Designing a minibinder against a SnoaL-like domain protein

The surface covered by the binder lies mainly along the first helix of the target, a SnoaL-like domain-containing protein from Eurotiomycetes. A strip of hydrophobic side chains runs down this helix, flanked by acidic and basic ones, and the 63-residue binder lays two helices against it.

Target sequence: MSSRDAVIEALERRLKILEDKDALWTLMNRYCYTCDNYMFQEFANFFTEDATLNFEEWGELKGREAILKATEVEGAFQGLQHSMTNIAFHVDGSDAASATGYLNFYATPDRSKPEIHYGFGGPYSFTYRRTQDGWKVTSQRLRKHWAQGEDTKGLFTAKK

Starting binder sequence: GFSEKERRLLAEMAAALAMAERYFERAQNGGPNSEEDQRRAKRYVRQFDNALERLREDARRRS

A model of the two together, with the target as the first chain:
């Protein structure tokens, strides 16, 4: 292998990592957008068929269909907003990746009374797999570190 | 070693990639210019690809 070929390979590896990070960043923005705009089937399609979602208040949801059903109940709110911050992607050029970050979430039952809402947030973690349809989420974990307001519909608060 | 042309093209590739990385990182930080920063990053990726193609063309001519 020539030293030119070695330099090209190193630069192409860096470019692949950059492009994968960009694709994952776009995925996570679409994840938030689709949920907040009640596009729940499109939201669910960002997960692999066998993906898991673990939210302390819901326990573990297994499979795309379970994730869809749990998320669809958010349609009862007139306003939804997911925001993620401090996202760190771990990408090495393989078909697997992960991320950590933080969620800030708000749900407003009635937009004519925006001061009445429920909010919560905490650490998010994700794993991803490259598929023939693009990158998809294989697992998600969310812990609730803070909450504000009253969950009047009881959708985000642990039962029992 | 590298020929002078190879050295120039490899340097162009490395510089373009560094700029693409910089503007992608800026885009991820959000703000009103995030879309423009993404577009700028992609333009530098194209500069990388163009330099690589010229390097491959040069190699074919010498073989």
């Amino acid at each position: 292998m020539s030293s030119r070929d070695a330099v090209i390979e190193a630069l192409e590896r860096r470019l692949k990592i950059l492009e994968d990070k960009d694709a994952l960043w776009t995925l996570m923005n679409r994840y938030c957008y689709t949920c907040d705009n009640y596009m729940f089937q499109e939201f669910a399609n960002f997960f692999t068929e066998d993906a898991t979602l673990n939210f302390e208040e819901w326990g573990e949801l297994k499979g795309r269909e379970a994730i869809l059903k749990a998320t669809e109940v958010e349609g009862a709110f007139q306003g939804l907003q997911h925001s993620m911050t401090n996202i760190a992607f771990h990408v090495d050029g393989s078909d697997a990746a992960s991320a950590t970050g933080y969620l800030n979430f708000y749900a407003t039952p009635d937009r004519s009374k925006p001061e009445i809402h429920y909010g919560f947030g905490g650490p998010y973690s994700f794993t991803y797999r490259r598929t023939q349809d693009g990158w998809k989420v294989t697992s998600q974990r969310l812990r609730k570190h803070w909450a504000q307001g009253e969950d009047t519909k009881g959708l985000f608060t642990a039962k029992k | 070693g590298f020929s002078e042309k190879e050295r120039r093209l490899l340097a162009e590739m490395a510089a373009a990639l560094a700029m693409a990385e910089r503007y992608f990182e800026r885009a991820q930080n959000g703000g009103p210019n995030s879309e423009e920063d993404q577009r700028r990053a992609k333009r530098y990726v194209r500069q990388f690809d163009n330099a690589l193609e010229r390097l491959r063309e040069d190699a074919r001519r010498r073989s």

All structures and binding changes here are computed, reflecting a model's judgment of each interface rather than any measurement. Each trial mutates the binder and compares it with the parent sequence, the best design so far.

Trial 1 tests Q28Y, and predicted binding is essentially unchanged. Gln28, in the binder's first helix, rests against target Trp25. Tyrosine keeps that contact, reaches target Lys21 and Asp22, and hydrogen-bonds to the Asp22 backbone, while binder Phe24 loses touch with Lys21. The added contacts bring no net benefit, so the parent sequence stays.

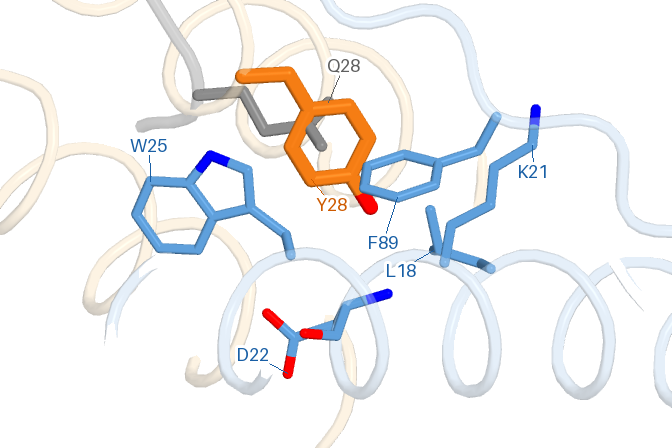
Q28Y near target Lys21, Asp22 and Trp25, with the old side chain gray, the new one orange and target residues blue. Each close-up shows one of several predicted models, with close polar atoms joined by dashes; some don't hold up in repeat predictions, and the text doesn't count them.

Trial 2, E6N+A27I, gives a large predicted loss. In the first helix, Glu6 forms a salt bridge with target Arg4, which neutral asparagine only grazes. Isoleucine at 27 rests on target Trp25, which alanine hardly reached. Either mutation could be responsible, and both are dropped.

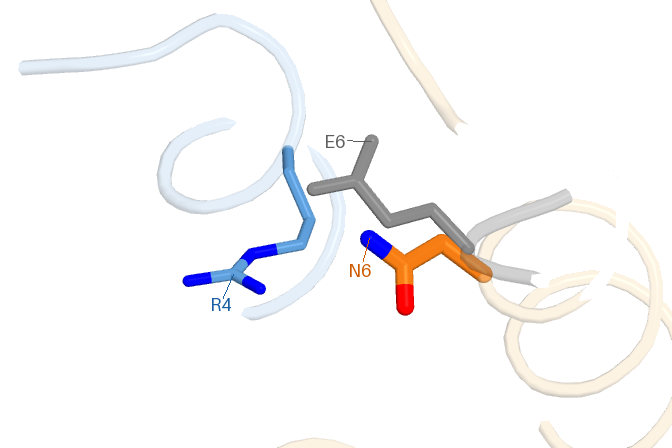
E6N beside target Arg4.

In trial 3, F2M+L17A is predicted to bind far worse. Phe2, in the binder's opening loop, lies on target Ser3 and Arg4, and Leu17, in the first helix, covers target Leu11, Arg14 and Leu15. The model cannot place the variant reliably. Alanine may leave a hydrophobic gap, though the two mutations cannot be judged separately.

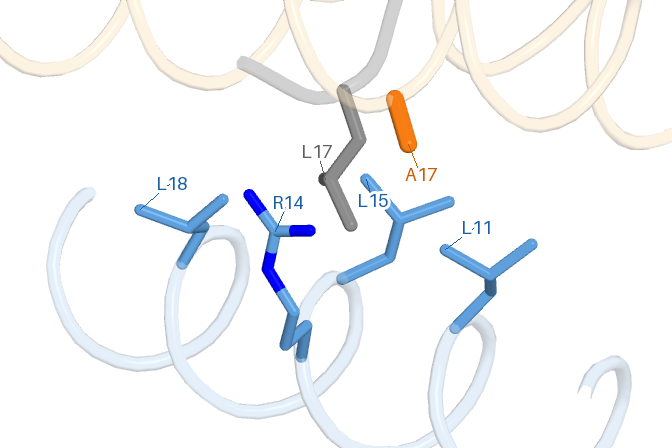
L17A with target Leu11, Arg14, Leu15 and Leu18.

Trial 4 makes F24M, with little predicted effect. Phe24, in the first helix, contacts target Leu18, Lys21 and Asp22. Methionine keeps Leu18 and Asp22, and binder Gln28 gains a hydrogen bond to the Lys21 backbone. A flexible hydrophobic side chain apparently serves about as well as the ring, and Phe24 stays.

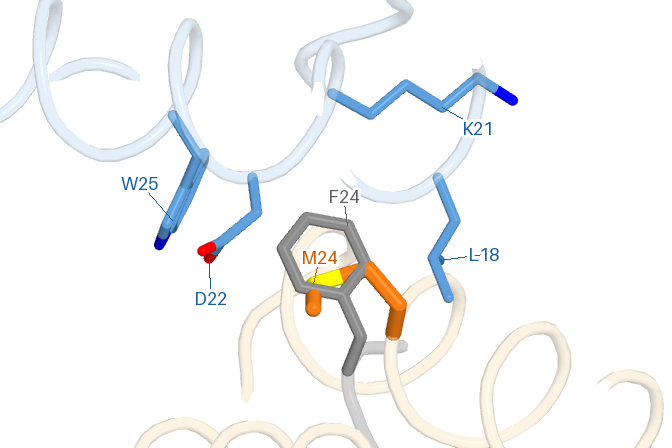
F24M with target Leu18, Lys21, Asp22 and Trp25.

For F48N, in trial 5, the predicted effect is strongly negative. From the second helix, Phe48 sits against target Leu11, Glu12 and Leu15. With asparagine, no dependable binding arrangement emerges. A small polar amide is probably a poor cover for the two leucines.

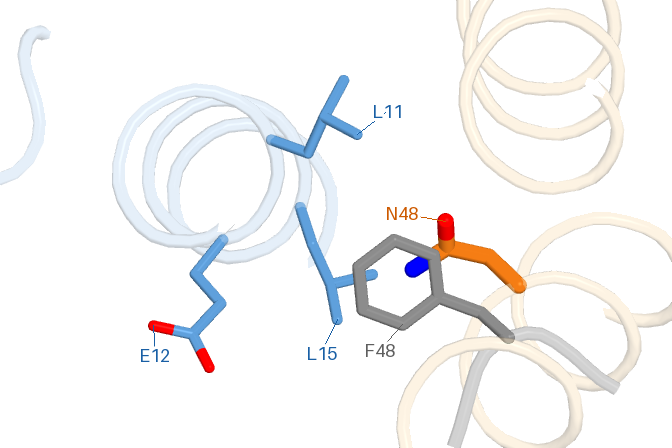
F48N facing target Leu11, Glu12 and Leu15.

Trial 6, K42N, produces a predicted loss. Lys42, in the second helix, only brushes target Asp22, and asparagine makes no lasting contact. Binder Glu21 also loses its salt bridge to target Arg14, and binder Phe24 its contact with Lys21. Even a loosely placed positive charge may help near the aspartate.

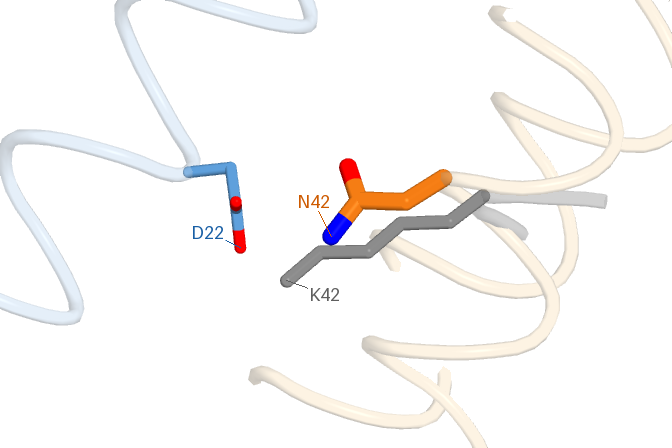
K42N near target Asp22.

Trial 7 combines E21W+L52Y, and the variant is predicted to bind much worse. Glu21, in the first helix, pairs with target Arg14 and touches Leu18, while Leu52, in the second, meets target Ile8. The variant's placement is uncertain. The removed charge or the bulk of either ring could be the cause.

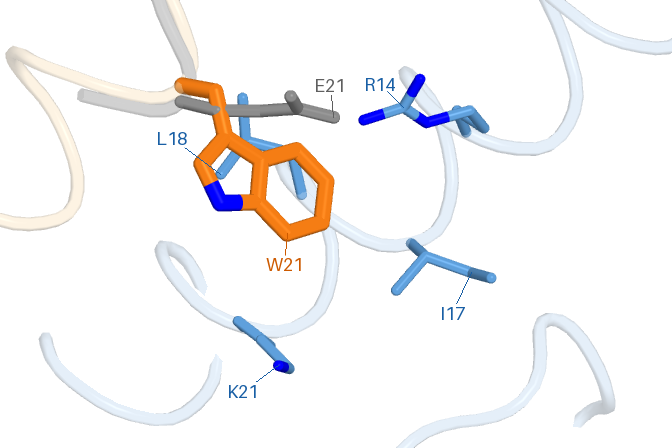
E21W with target Arg14, Leu18 and Lys21.

Trial 8 tries Q28N, for a large predicted loss. Asparagine, one methylene shorter than glutamine, still touches target Trp25, and binder Gln38 gains packing against target Asp22. Binder Phe24 loses target Lys21, but that also happened without penalty in trial 1. The contacts do not explain this result.

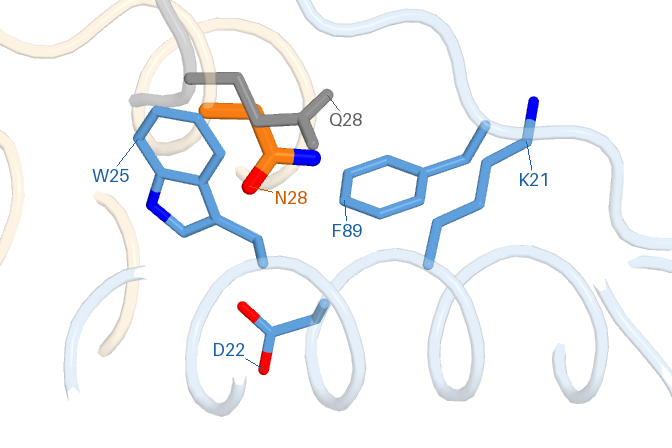
Q28N near target Lys21, Asp22, Trp25 and Phe89.

With K42R, in trial 9, the predicted effect is positive. Where lysine grazed target Asp22, arginine forms a salt bridge with it and a hydrogen bond to target Thr26. Its longer reach and broad guanidinium group probably let it engage both. Binder Asp49 now lies near target Glu19, placing two negative charges together. K42R enters the parent sequence.

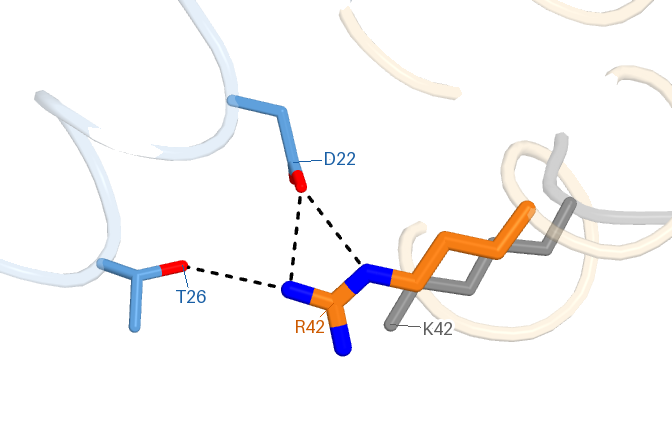
K42R with target Asp22 and Thr26.

Trial 10, D49K, yields a predicted gain. At this second-helix position, lysine replaces the like-charge pairing with a salt bridge to target Glu19 and lays its hydrocarbon stem on target Leu15. Elsewhere, binder Glu6 adds packing on target Arg4, while binder Leu52 and Leu55 lose contact with Ile8 and Arg4, respectively. Turning repulsion into attraction likely outweighs those losses, and D49K is carried forward.

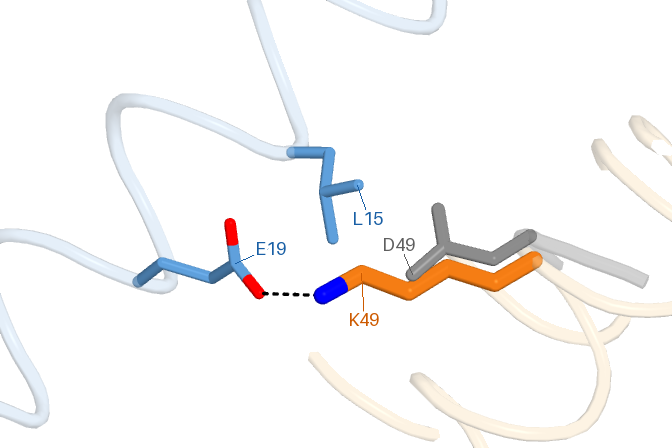
D49K with target Leu15 and Glu19.

In trial 11, E6Y leaves predicted binding about level. Tyrosine lies against target Arg4, as glutamate did, but cannot form the salt bridge. Binder Arg7 comes near that same positive residue, and binder Val45 gains contact with target Glu19. The parent sequence is retained.

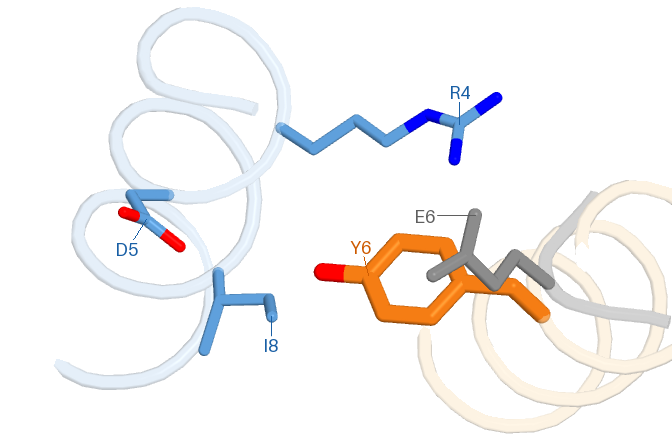
E6Y with target Arg4, Asp5 and Ile8.

Trial 12, E6M, makes no appreciable difference to predicted binding. Methionine also keeps the packing on target Arg4 without the charge pair, suggesting that the salt bridge is dispensable in this parent sequence. The asparagine of trial 2 may have been too short, but its companion mutation leaves that open. Glu6 stays.

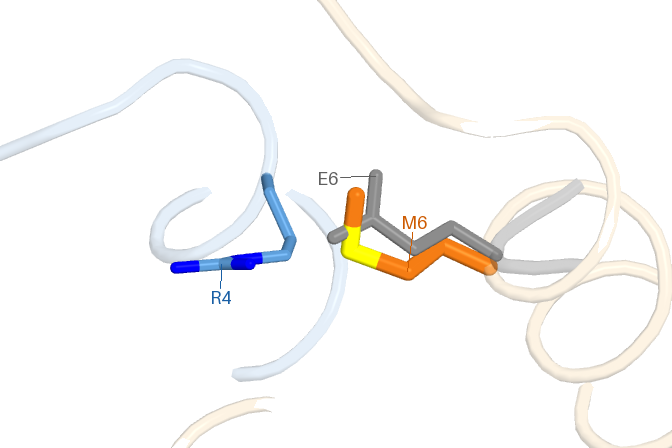
E6M beside target Arg4.

Trial 13 introduces G1F+M13F, and the predicted effect is sharply negative. Gly1, at the binder's tip, scarcely reaches target Arg4, and Met13, in the first helix, rests on target Leu11. The model finds no trustworthy placement for the variant. A rigid ring might fit poorly where methionine can flex, but neither mutation is tested alone.

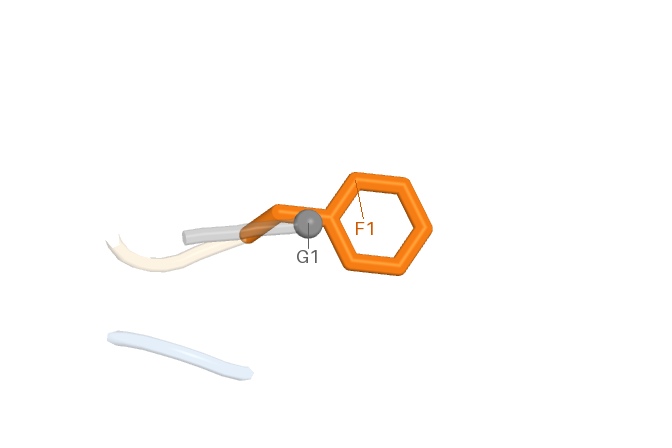
G1F, with no target residue close enough to be drawn.

K49V, in trial 14, is predicted to bind far worse. Lysine reaches both target Leu15 and Glu19, whereas valine holds neither. Together with the earlier aspartate, this suggests that the position needs length and positive charge. Valine's branched side chain is also less suited to a helix.

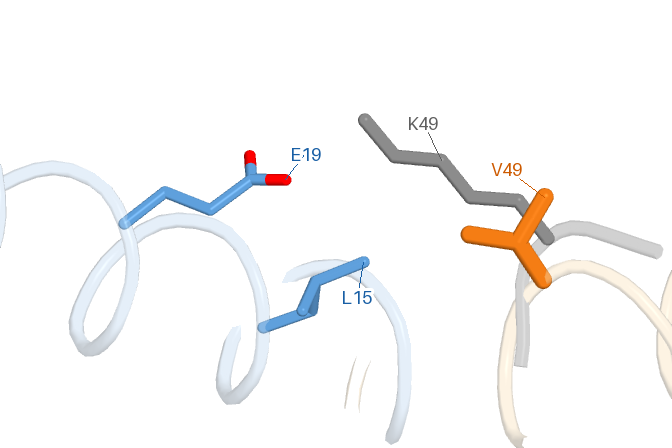
K49V with target Leu15 and Glu19.

Trial 15, Q38V+R42Y, brings a large predicted loss. Gln38, in the second helix, hydrogen-bonds to target Asp22 and Thr26, and valine keeps neither bond. Tyrosine at 42 hydrogen-bonds to Asp22 but gives up arginine's salt bridge and its bond to Thr26. Binder Phe24 and Gln28 lose contacts they have by now made with target Trp25 and Phe89, respectively, and binder Arg62 approaches the like-charged target Arg4. Weakening the polar network is a plausible cause, with each mutation's share unknown.

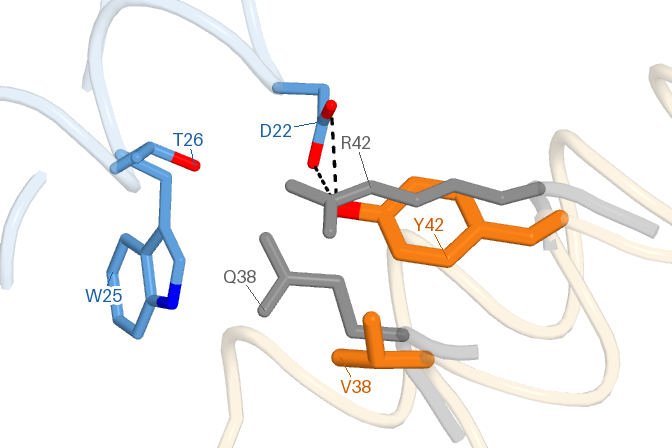
Q38V and R42Y with target Asp22, Trp25 and Thr26.

Trial 16 makes A41M+R56K, which is predicted to bind better. Both positions are in the second helix. Ala41 has no consistent target contact, whereas methionine reaches target Leu18 and Asp22. Lysine at 56 loses arginine's salt bridge with target Glu12. The new packing may outweigh that loss, but the gain belongs to the pair, and both are kept.

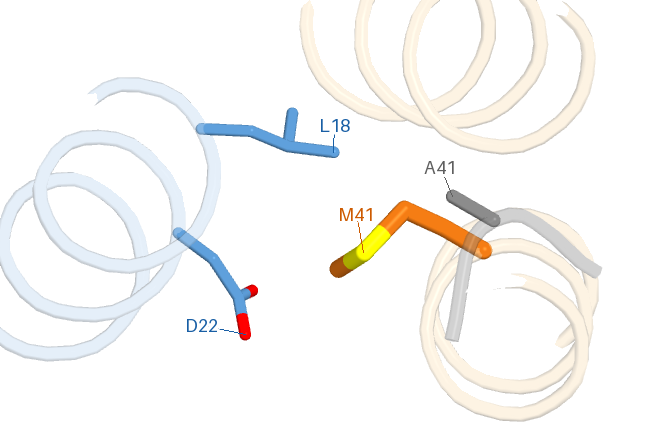
A41M with target Leu18 and Asp22.

The best design overall carries A41M+K42R+D49K+R56K. It is predicted to bind far better than the starting design, and its interface is modelled with confidence.

Final binder sequence: GFSEKERRLLAEMAAALAMAERYFERAQNGGPNSEEDQRRMRRYVRQFKNALERLKEDARRRS

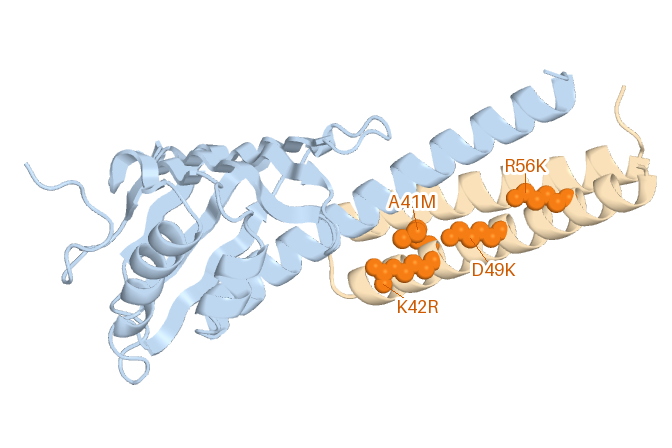
The final complex, with the target pale blue, the binder pale orange and side chains that differ from the start as orange spheres.

The predictions favor hydrophobic cover over target Leu11, Leu15 and Leu18, supplied by binder Met13, Leu17, Phe24, Met41, Val45 and Phe48. The clearest evidence is at 48, where phenylalanine is strongly preferred to asparagine, while position 24 also accepts methionine.

Beside that strip, they favor long, positive side chains facing the target's acids: arginine at 42 for Asp22 and Thr26, and lysine at 49 for Glu19. Binder Gln38 shares the Asp22 and Thr26 network, and binder Glu21 pairs with target Arg14, though neither is tested alone. Near the ends of the site, position 6 tolerates glutamate, tyrosine or methionine against target Arg4, and position 28 takes glutamine or tyrosine against target Trp25.

The choices to avoid, according to the predictions, are asparagine at 28, 42 or 48 and aspartate or valine at 49. Shrinking Leu17 or placing aromatic rings at 13, 21 or 52 also calls for caution, although that evidence comes only from paired mutations.